Researcher: The target is a ferredoxin, a small electron-carrying iron-sulfur protein, from unclassified Verrucomicrobiota. The sequence may be one domain of a longer protein.
Target sequence: MADKNSKQPLNVPGAWYVDTTCTMCRTCLEEAPNLLKTNDDETAVYFVKQPEGDAETAAAQRSMEVCPTLAIANDGCDSCQTRQMTQKYFLSNLLFLASF
The binder is a nanobody, and residues are numbered straight along each chain.
Starting nanobody: QVQLVESGGGSVQAGGSLRLSCAASGRTDSIVSMAWFRQAPGKERENVAVIRFIYDSIYYAESVKGRFTISRDNAKNTVYLQMNSLKPEDTAVYYCAAYVLTEYDGGGREVDDYWGQGTQVTVSS

Modelled complex:
Amino acid sequence: MADKNSKQPLNVPGAWYVDTTCTMCRTCLEEAPNLLKTNDDETAVYFVKQPEGDAETAAAQRSMEVCPTLAIANDGCDSCQTRQMTQKYFLSNLLFLASF
Amino acid sequence: QVQLVESGGGSVQAGGSLRLSCAASGRTDSIVSMAWFRQAPGKERENVAVIRFIYDSIYYAESVKGRFTISRDNAKNTVYLQMNSLKPEDTAVYYCAAYVLTEYDGGGREVDDYWGQGTQVTVSS
């Protein structure tokens, strides 16, 4: 599983990222050519764009699934919907308890 | 530290079947996944199938889904690629790869890849 604390440095901000376990197999580039590029040293790939819409999200999902080392994941944004929903639910739960 | 030996390649007519084997030796207990890749003349190497040991997950390229099956021996040092309904476009050198994960005390992670020498598959029309 990819480690959001070990992201490739060129990833654009967002939930999707490539981490340092990438072995440059290039398979994800075939699945998501509009979202992923190789770095200048050709040692890893990175996200140049976060996926937008169903087609790009499906391509990102396939790129994650194809990776032999699972170096691609979508848990990389502290302010993303999952993290924001957790903080939002925590604050909402606090307000809910105060209402009771 | 990991050596891989492919076998089972050869020539077959379209519609036929072949079974490739990849025997791993050396430090095989550190392998977290194995994969088959192929490279046809004048083309880039492409992933065909992946089997991940820790997560019990399998991937297939769209071009081979329903025709190829990757599996692992219960003894666990050998993976197979069963190739059915072969087409001339499946002609390539097939390579086995193994991926070894090292985790360091400081939270660093490193993956090394190991490759076999390849086995030729030729599918005639």
Where on the target does it sit?

Modeller: On a loop running from C67 to L70, flanked by the N-terminus at M1, the stretch from D19 to T23, and helix residues such as T27 and V66. In the nanobody, S33 in CDR1 hydrogen-bonds to the backbone of P68, CDR2 reaches E65, V66 and L70, and in CDR3 Y99 packs against P68 while R109 pairs with the acid D19. No assay stands behind any of this: the structures and the effects on binding are all a model's predictions.

Researcher: The first candidate is R52I, in CDR2. R52 hydrogen-bonds to the backbone of the target's E65 and C67 and packs on L70. What happens?

Modeller: Predicted affinity is far higher, so I52 joins the parent sequence. I52 gives up those hydrogen bonds and rests on V66, while the whole pose shifts. An uncharged side chain may simply suit this spot better than a long, charged one, though the shift blurs the cause.

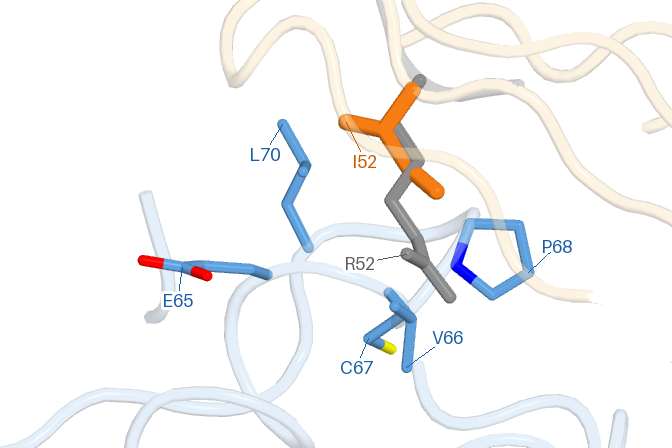
R52I, with the old side chain gray, the new one orange and the target's E65, V66, C67, P68 and L70 blue. These views use one predicted model apiece and draw its polar contacts as dashes; some don't hold up in repeat predictions, and the text doesn't count them.

Researcher: Next is M34D, in CDR1. M34 has no steady contact with the target. Does a charge there matter?

Modeller: Predicted binding is essentially unchanged, and the parent sequence keeps M34. D34 makes no steady contact either, which fits a position the target hardly feels.

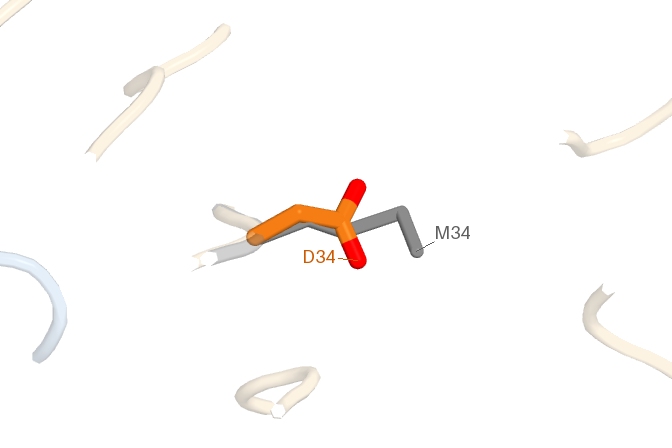
M34D, with no target residue close enough to be drawn.

Researcher: Now V32I + Y59H + R109K, one edit in each CDR. V32 packs on the target's L70. Y59 lies over T27, E30, E31 and V66. R109 has its salt bridge with D19, and also touches M1, A2, D3 and T21.

Modeller: Computed binding goes up, and all three edits are carried forward. I32 adds contact with T69. H59 keeps its neighbours and gains hydrogen bonds to E30 and E31, a sensible match between a polar ring and acidic residues. K109 holds the D19 salt bridge with fewer contacts around it. The edits came together, so none can claim the gain.

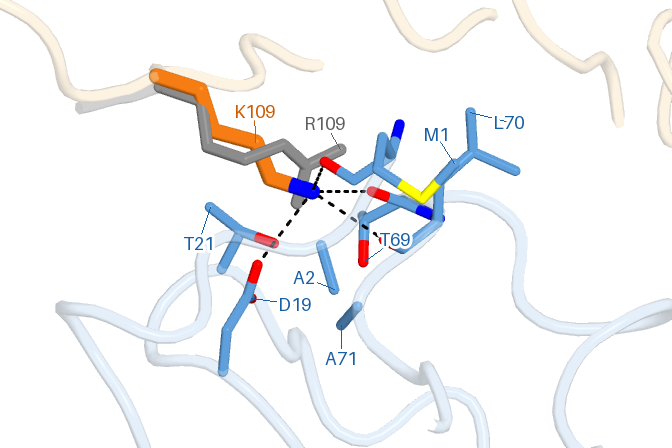
R109K, beside the target's M1, A2, D19, T21, T69, L70 and A71.

Researcher: The next candidate is S57T, in CDR2. S57 packs on E65 and hydrogen-bonds to its backbone.

Modeller: No real change in predicted affinity, so S57 stays. T57 makes the same contacts, as expected when the hydroxyl is kept and only a little bulk is added.

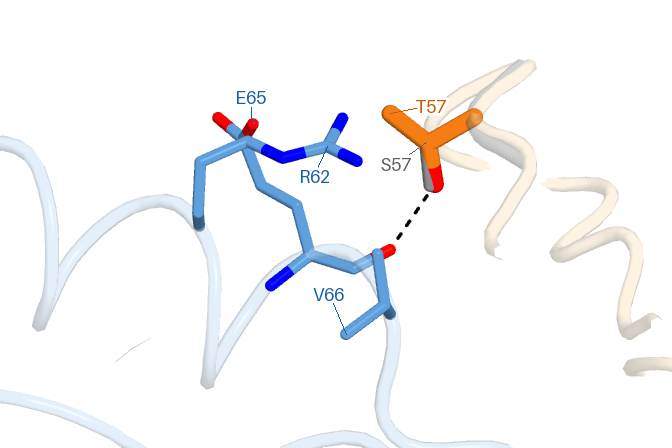
S57T, beside the target's R62, E65 and V66.

Researcher: Then I54H + I58S + V111I. In CDR2, I54 packs on L70 and I58 sits at the edge of V66. In CDR3, V111 packs on T21 and T69.

Modeller: Predicted binding is reduced, and the parent sequence stands. H54 still meets L70 and adds M1, S58 remains marginal, and I111 keeps both threonines. I52 loses its contact with P68. These small differences don't settle which edit does the harm.

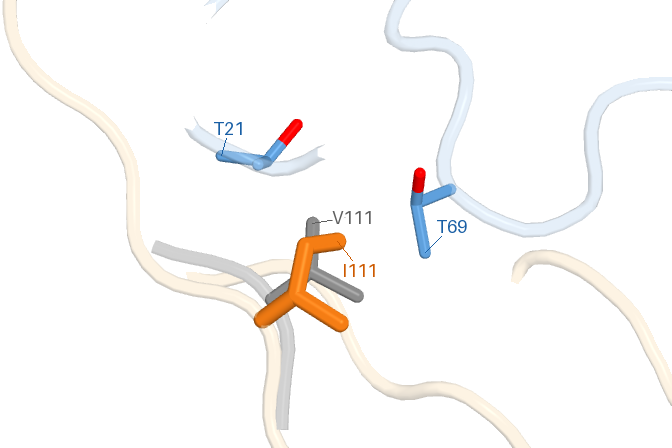
V111I, beside the target's T21 and T69.

Researcher: What about S33E, in CDR1? S33 packs on P68 and hydrogen-bonds to its backbone.

Modeller: That is expected to reduce affinity severely, so S33 is retained. E33 turns to T23 instead, abandoning P68, and the nanobody adopts a different pose. A larger, charged side chain probably cannot take the place of a small serine here.

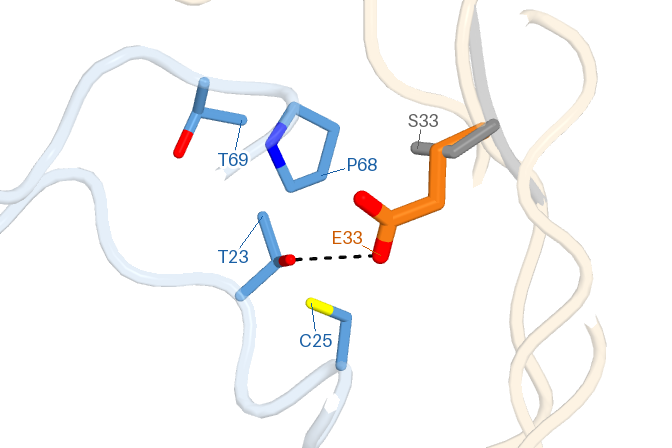
S33E, beside the target's T23, C25, P68 and T69.

Researcher: The next candidate is S33A + Y55I + G108S. S33 has its P68 contacts, Y55 in CDR2 packs on M64, E65 and L70, and G108 in CDR3 lies at the margin of D3.

Modeller: Computed binding drops a long way; nothing is carried forward. A33 still packs on P68 but has no hydroxyl to bond with. I55 keeps L70 and finds F90, but leaves M64 and E65. S108 has no steady contact. Losing serine's hydroxyl and tyrosine's ring are both plausible causes, and this candidate can't separate them.

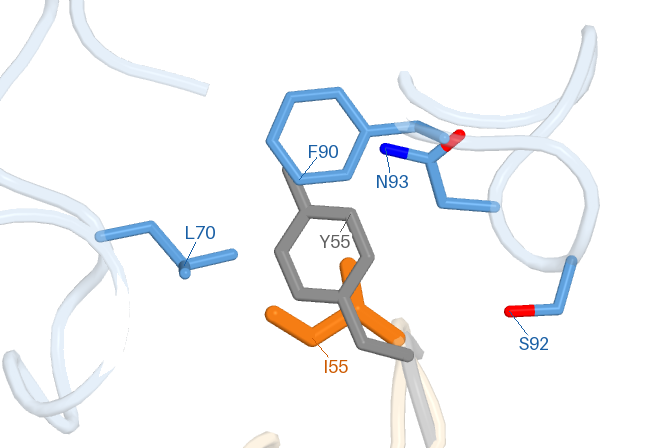
Y55I, beside the target's L70, F90, S92 and N93.

Researcher: Now three CDR2 edits, I52L + I54V + Y55P. I52 packs on V66 and P68, I54 on L70, and Y55 on M64, E65 and L70.

Modeller: Predicted affinity is much lower, and the parent sequence is kept. L52 trades V66 for L70, V54 only grazes L70, and P55 touches nothing steadily. The pose shifts too, and S57 lets go of E65. Proline's lack of an aromatic ring may contribute, but the edits are not isolated.

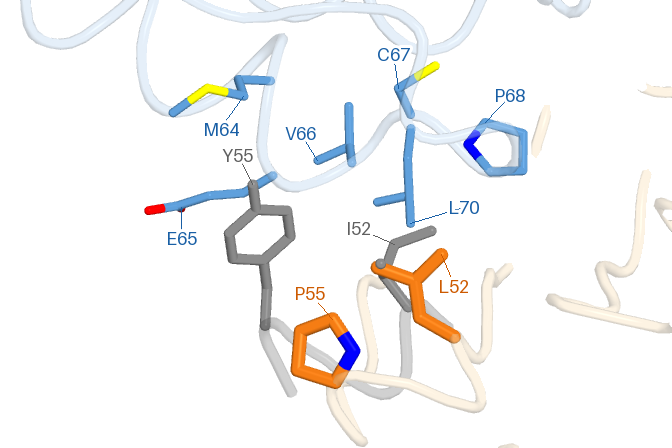
I52L and Y55P, beside the target's M64, E65, V66, C67, P68 and L70.

Researcher: G108S now comes alone. G108 is at the margin of D3.

Modeller: Predicted binding stays level, and G108 remains. S108 is just as marginal. That makes G108S an unlikely culprit in the earlier trio with S33A and Y55I.

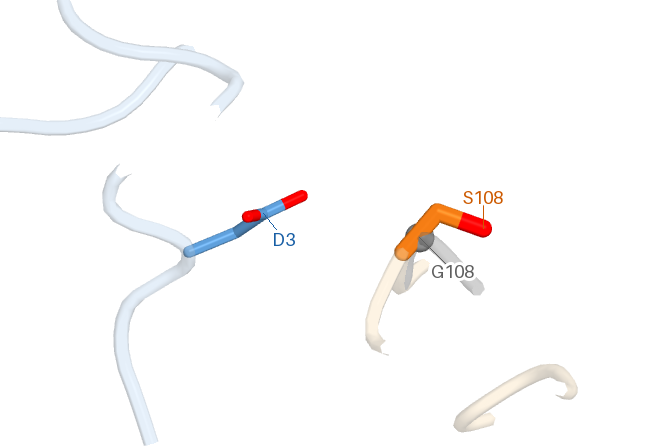
G108S, beside the target's D3.

Researcher: Next, I32V + I58E + Y99P. I32 packs on T69 and L70, I58 is marginal to V66, and Y99 packs on P68 and T69.

Modeller: This one is expected to reduce affinity greatly, and it is set aside. V32 keeps only L70, E58 is still marginal, and P99 stays against P68 and T69. So much contact survives that the size of the drop is not explained. Losing the aromatic ring at 99 is one possible factor.

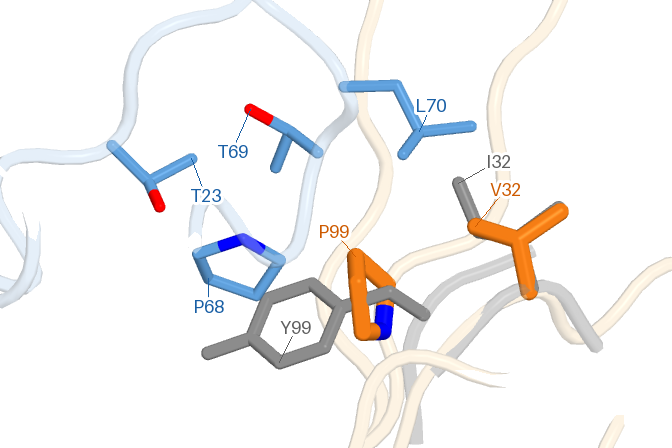
I32V and Y99P, beside the target's T23, P68, T69 and L70.

Researcher: Then I52R + S57T + H59Y, again all in CDR2. I52 packs on V66 and P68, S57 bonds to the backbone of E65, and H59 bonds to E30 and E31.

Modeller: Predicted binding is far weaker, so the parent sequence holds. R52 regains hydrogen bonds to the backbone of E65 and C67, T57 has no steady contact, and Y59 loses both glutamates. The pose shifts as well. S57T was neutral alone, so suspicion falls on the other two edits or on the combination.

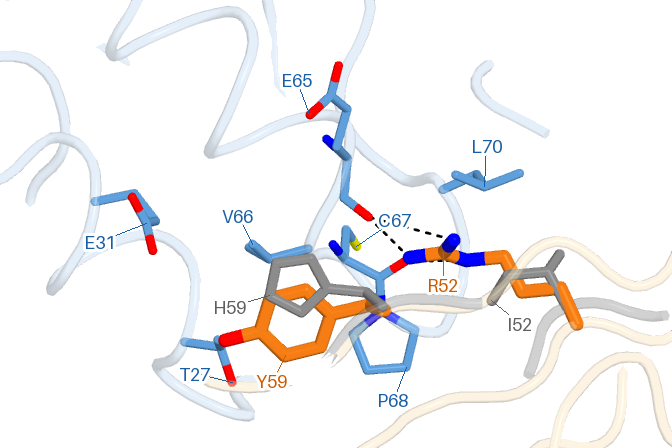
I52R and H59Y, beside the target's T27, E31, E65, V66, C67, P68 and L70.

Researcher: The next candidate is S57N + H59P + G108K. S57 and H59 have the contacts just described, and G108 is marginal to D3.

Modeller: Predicted affinity falls sharply; none of these edits is adopted. N57 still bonds to the backbone of E65, P59 retains only V66, and K108 hovers near S6. Meanwhile K109 loses its salt bridge with D19. Proline cannot replace histidine's polar contacts with the glutamates, which may be part of the cost.

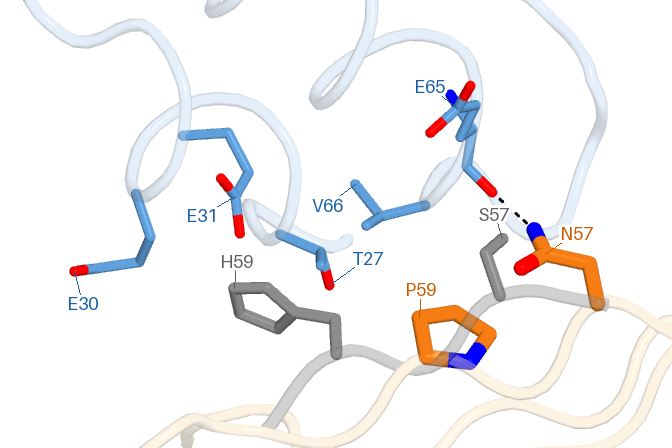
S57N and H59P, beside the target's T27, E30, E31, E65 and V66.

Researcher: And Y99W + V111D, both in CDR3? Y99 packs on P68 and T69, V111 on T21 and T69.

Modeller: Computed binding goes down, and the parent sequence is unchanged. W99 adds T23 to its contacts, while D111 loses T21. An acid is a poor stand-in for an oily valine, but the two edits are not separated.

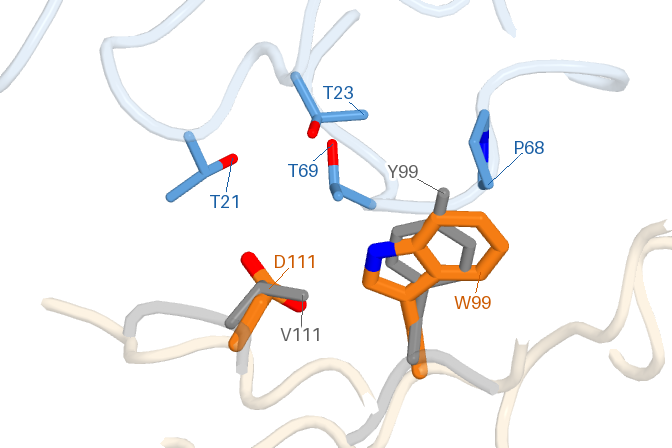
Y99W and V111D, beside the target's T21, T23, P68 and T69.

Researcher: Now I52N + E103R. I52 packs on V66 and P68; E103, in CDR3, has no steady contact.

Modeller: Predicted affinity is higher, and both edits enter the parent sequence. N52 hydrogen-bonds to the backbone of E65 and C67 and packs on E65. R103 touches nothing steadily, but nearby Y104 now packs on M1 and bonds to the backbone of A2. A compact polar side chain seems to suit position 52, though the share owed to E103R is unknown.

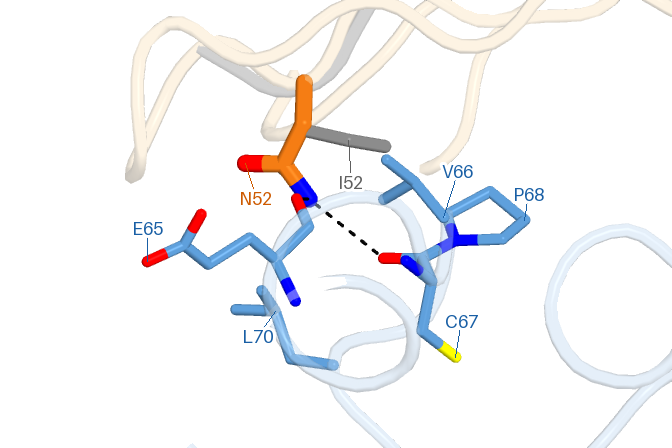
I52N, beside the target's E65, V66, C67, P68 and L70.

Researcher: The next candidate is K109R. K109 has the D19 salt bridge, contacts with D3 and T21, and hydrogen bonds to the backbone of M1, T69 and L70.

Modeller: Predicted binding is reduced, so K109 stays. R109 keeps D19 and gains contact with M1 and A2, but drops the bond to L70, and Y104 loses its hold on M1 and A2. The bulkier arginine may be crowding that tyrosine out.

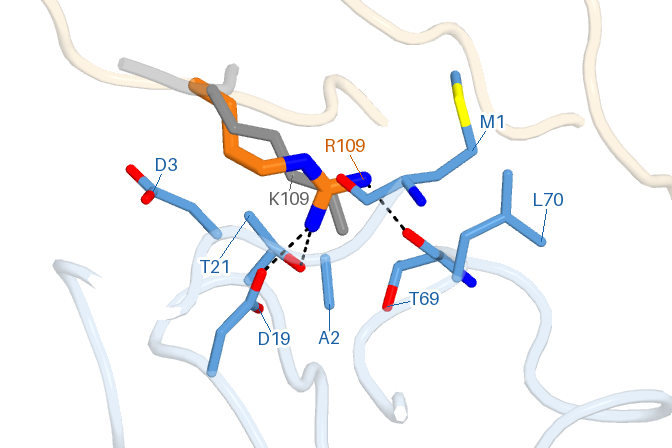
K109R, beside the target's M1, A2, D3, D19, T21, T69 and L70.

Researcher: What does N52W do? N52 bonds to the backbone of E65 and C67.

Modeller: A large loss in predicted affinity, and N52 is kept. W52 spreads over E65, V66, C67, P68 and L70, yet I32 comes off L70 and Y55 leaves M64 and E65. Tryptophan is probably too big here, winning its own contacts at its neighbours' expense.

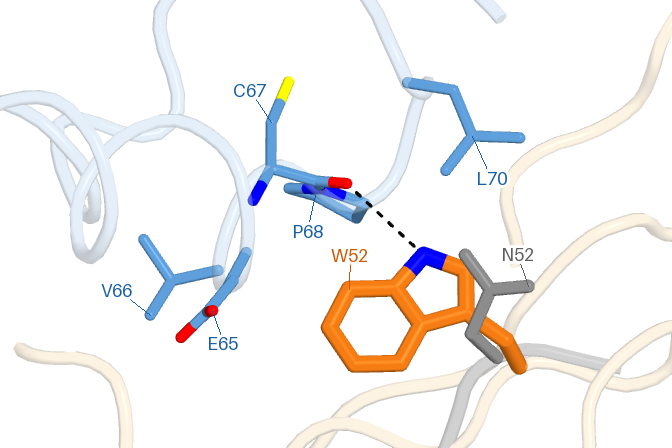
N52W, beside the target's E65, V66, C67, P68 and L70.

Researcher: And I32M, in CDR1, where I32 packs on T69 and L70?

Modeller: Predicted binding is about equal, and I32 remains. M32 packs on the same two residues, as one oily side chain replacing another might.

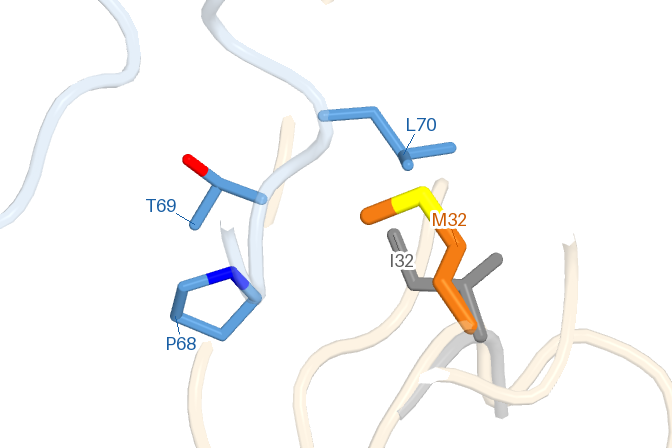
I32M, beside the target's P68, T69 and L70.

Researcher: So which sequence comes out best?

Modeller: The parent sequence as it now stands, carrying V32I, R52N, Y59H, E103R and R109K relative to the start. Its predicted affinity is far higher than the starting nanobody's.
Final nanobody: QVQLVESGGGSVQAGGSLRLSCAASGRTDSIISMAWFRQAPGKERENVAVINFIYDSIHYAESVKGRFTISRDNAKNTVYLQMNSLKPEDTAVYYCAAYVLTRYDGGGKEVDDYWGQGTQVTVSS

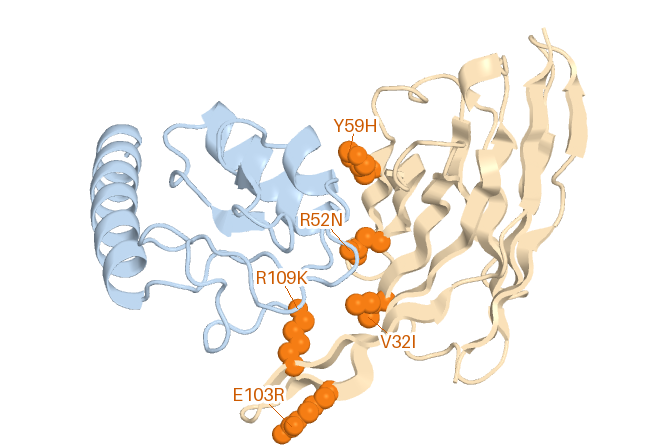
The whole final complex, target pale blue and nanobody pale orange, with side chains that differ from the start as orange spheres.

Researcher: What does this target want from a binder?

Modeller: The predictions favor a small serine at 33, bonding to the backbone of P68; glutamate there is strongly disfavored. Position 52 favors a compact, uncharged side chain: isoleucine beats arginine, asparagine does better still alongside E103R, and tryptophan costs a lot. At 109, lysine is preferred to arginine, although both reach D19.

Other lessons are less certain, because the edits came in groups. Tyrosines at 55 and 99 look worth keeping, as every candidate that replaced either fared worse. Histidine at 59 suits the acidic pair E30 and E31, and candidates with tyrosine or proline there lost ground. Valine at 111 is the safest choice seen against T21 and T69. Position 32 accepts isoleucine or methionine against T69 and L70.

Positions 34 and 108 tolerated the single edits tried, as did 57 with threonine, so they offer little leverage. Above all, avoid bulk or charge where the nanobody meets the P68 loop closely, and don't assume that more contact at one residue means better binding overall.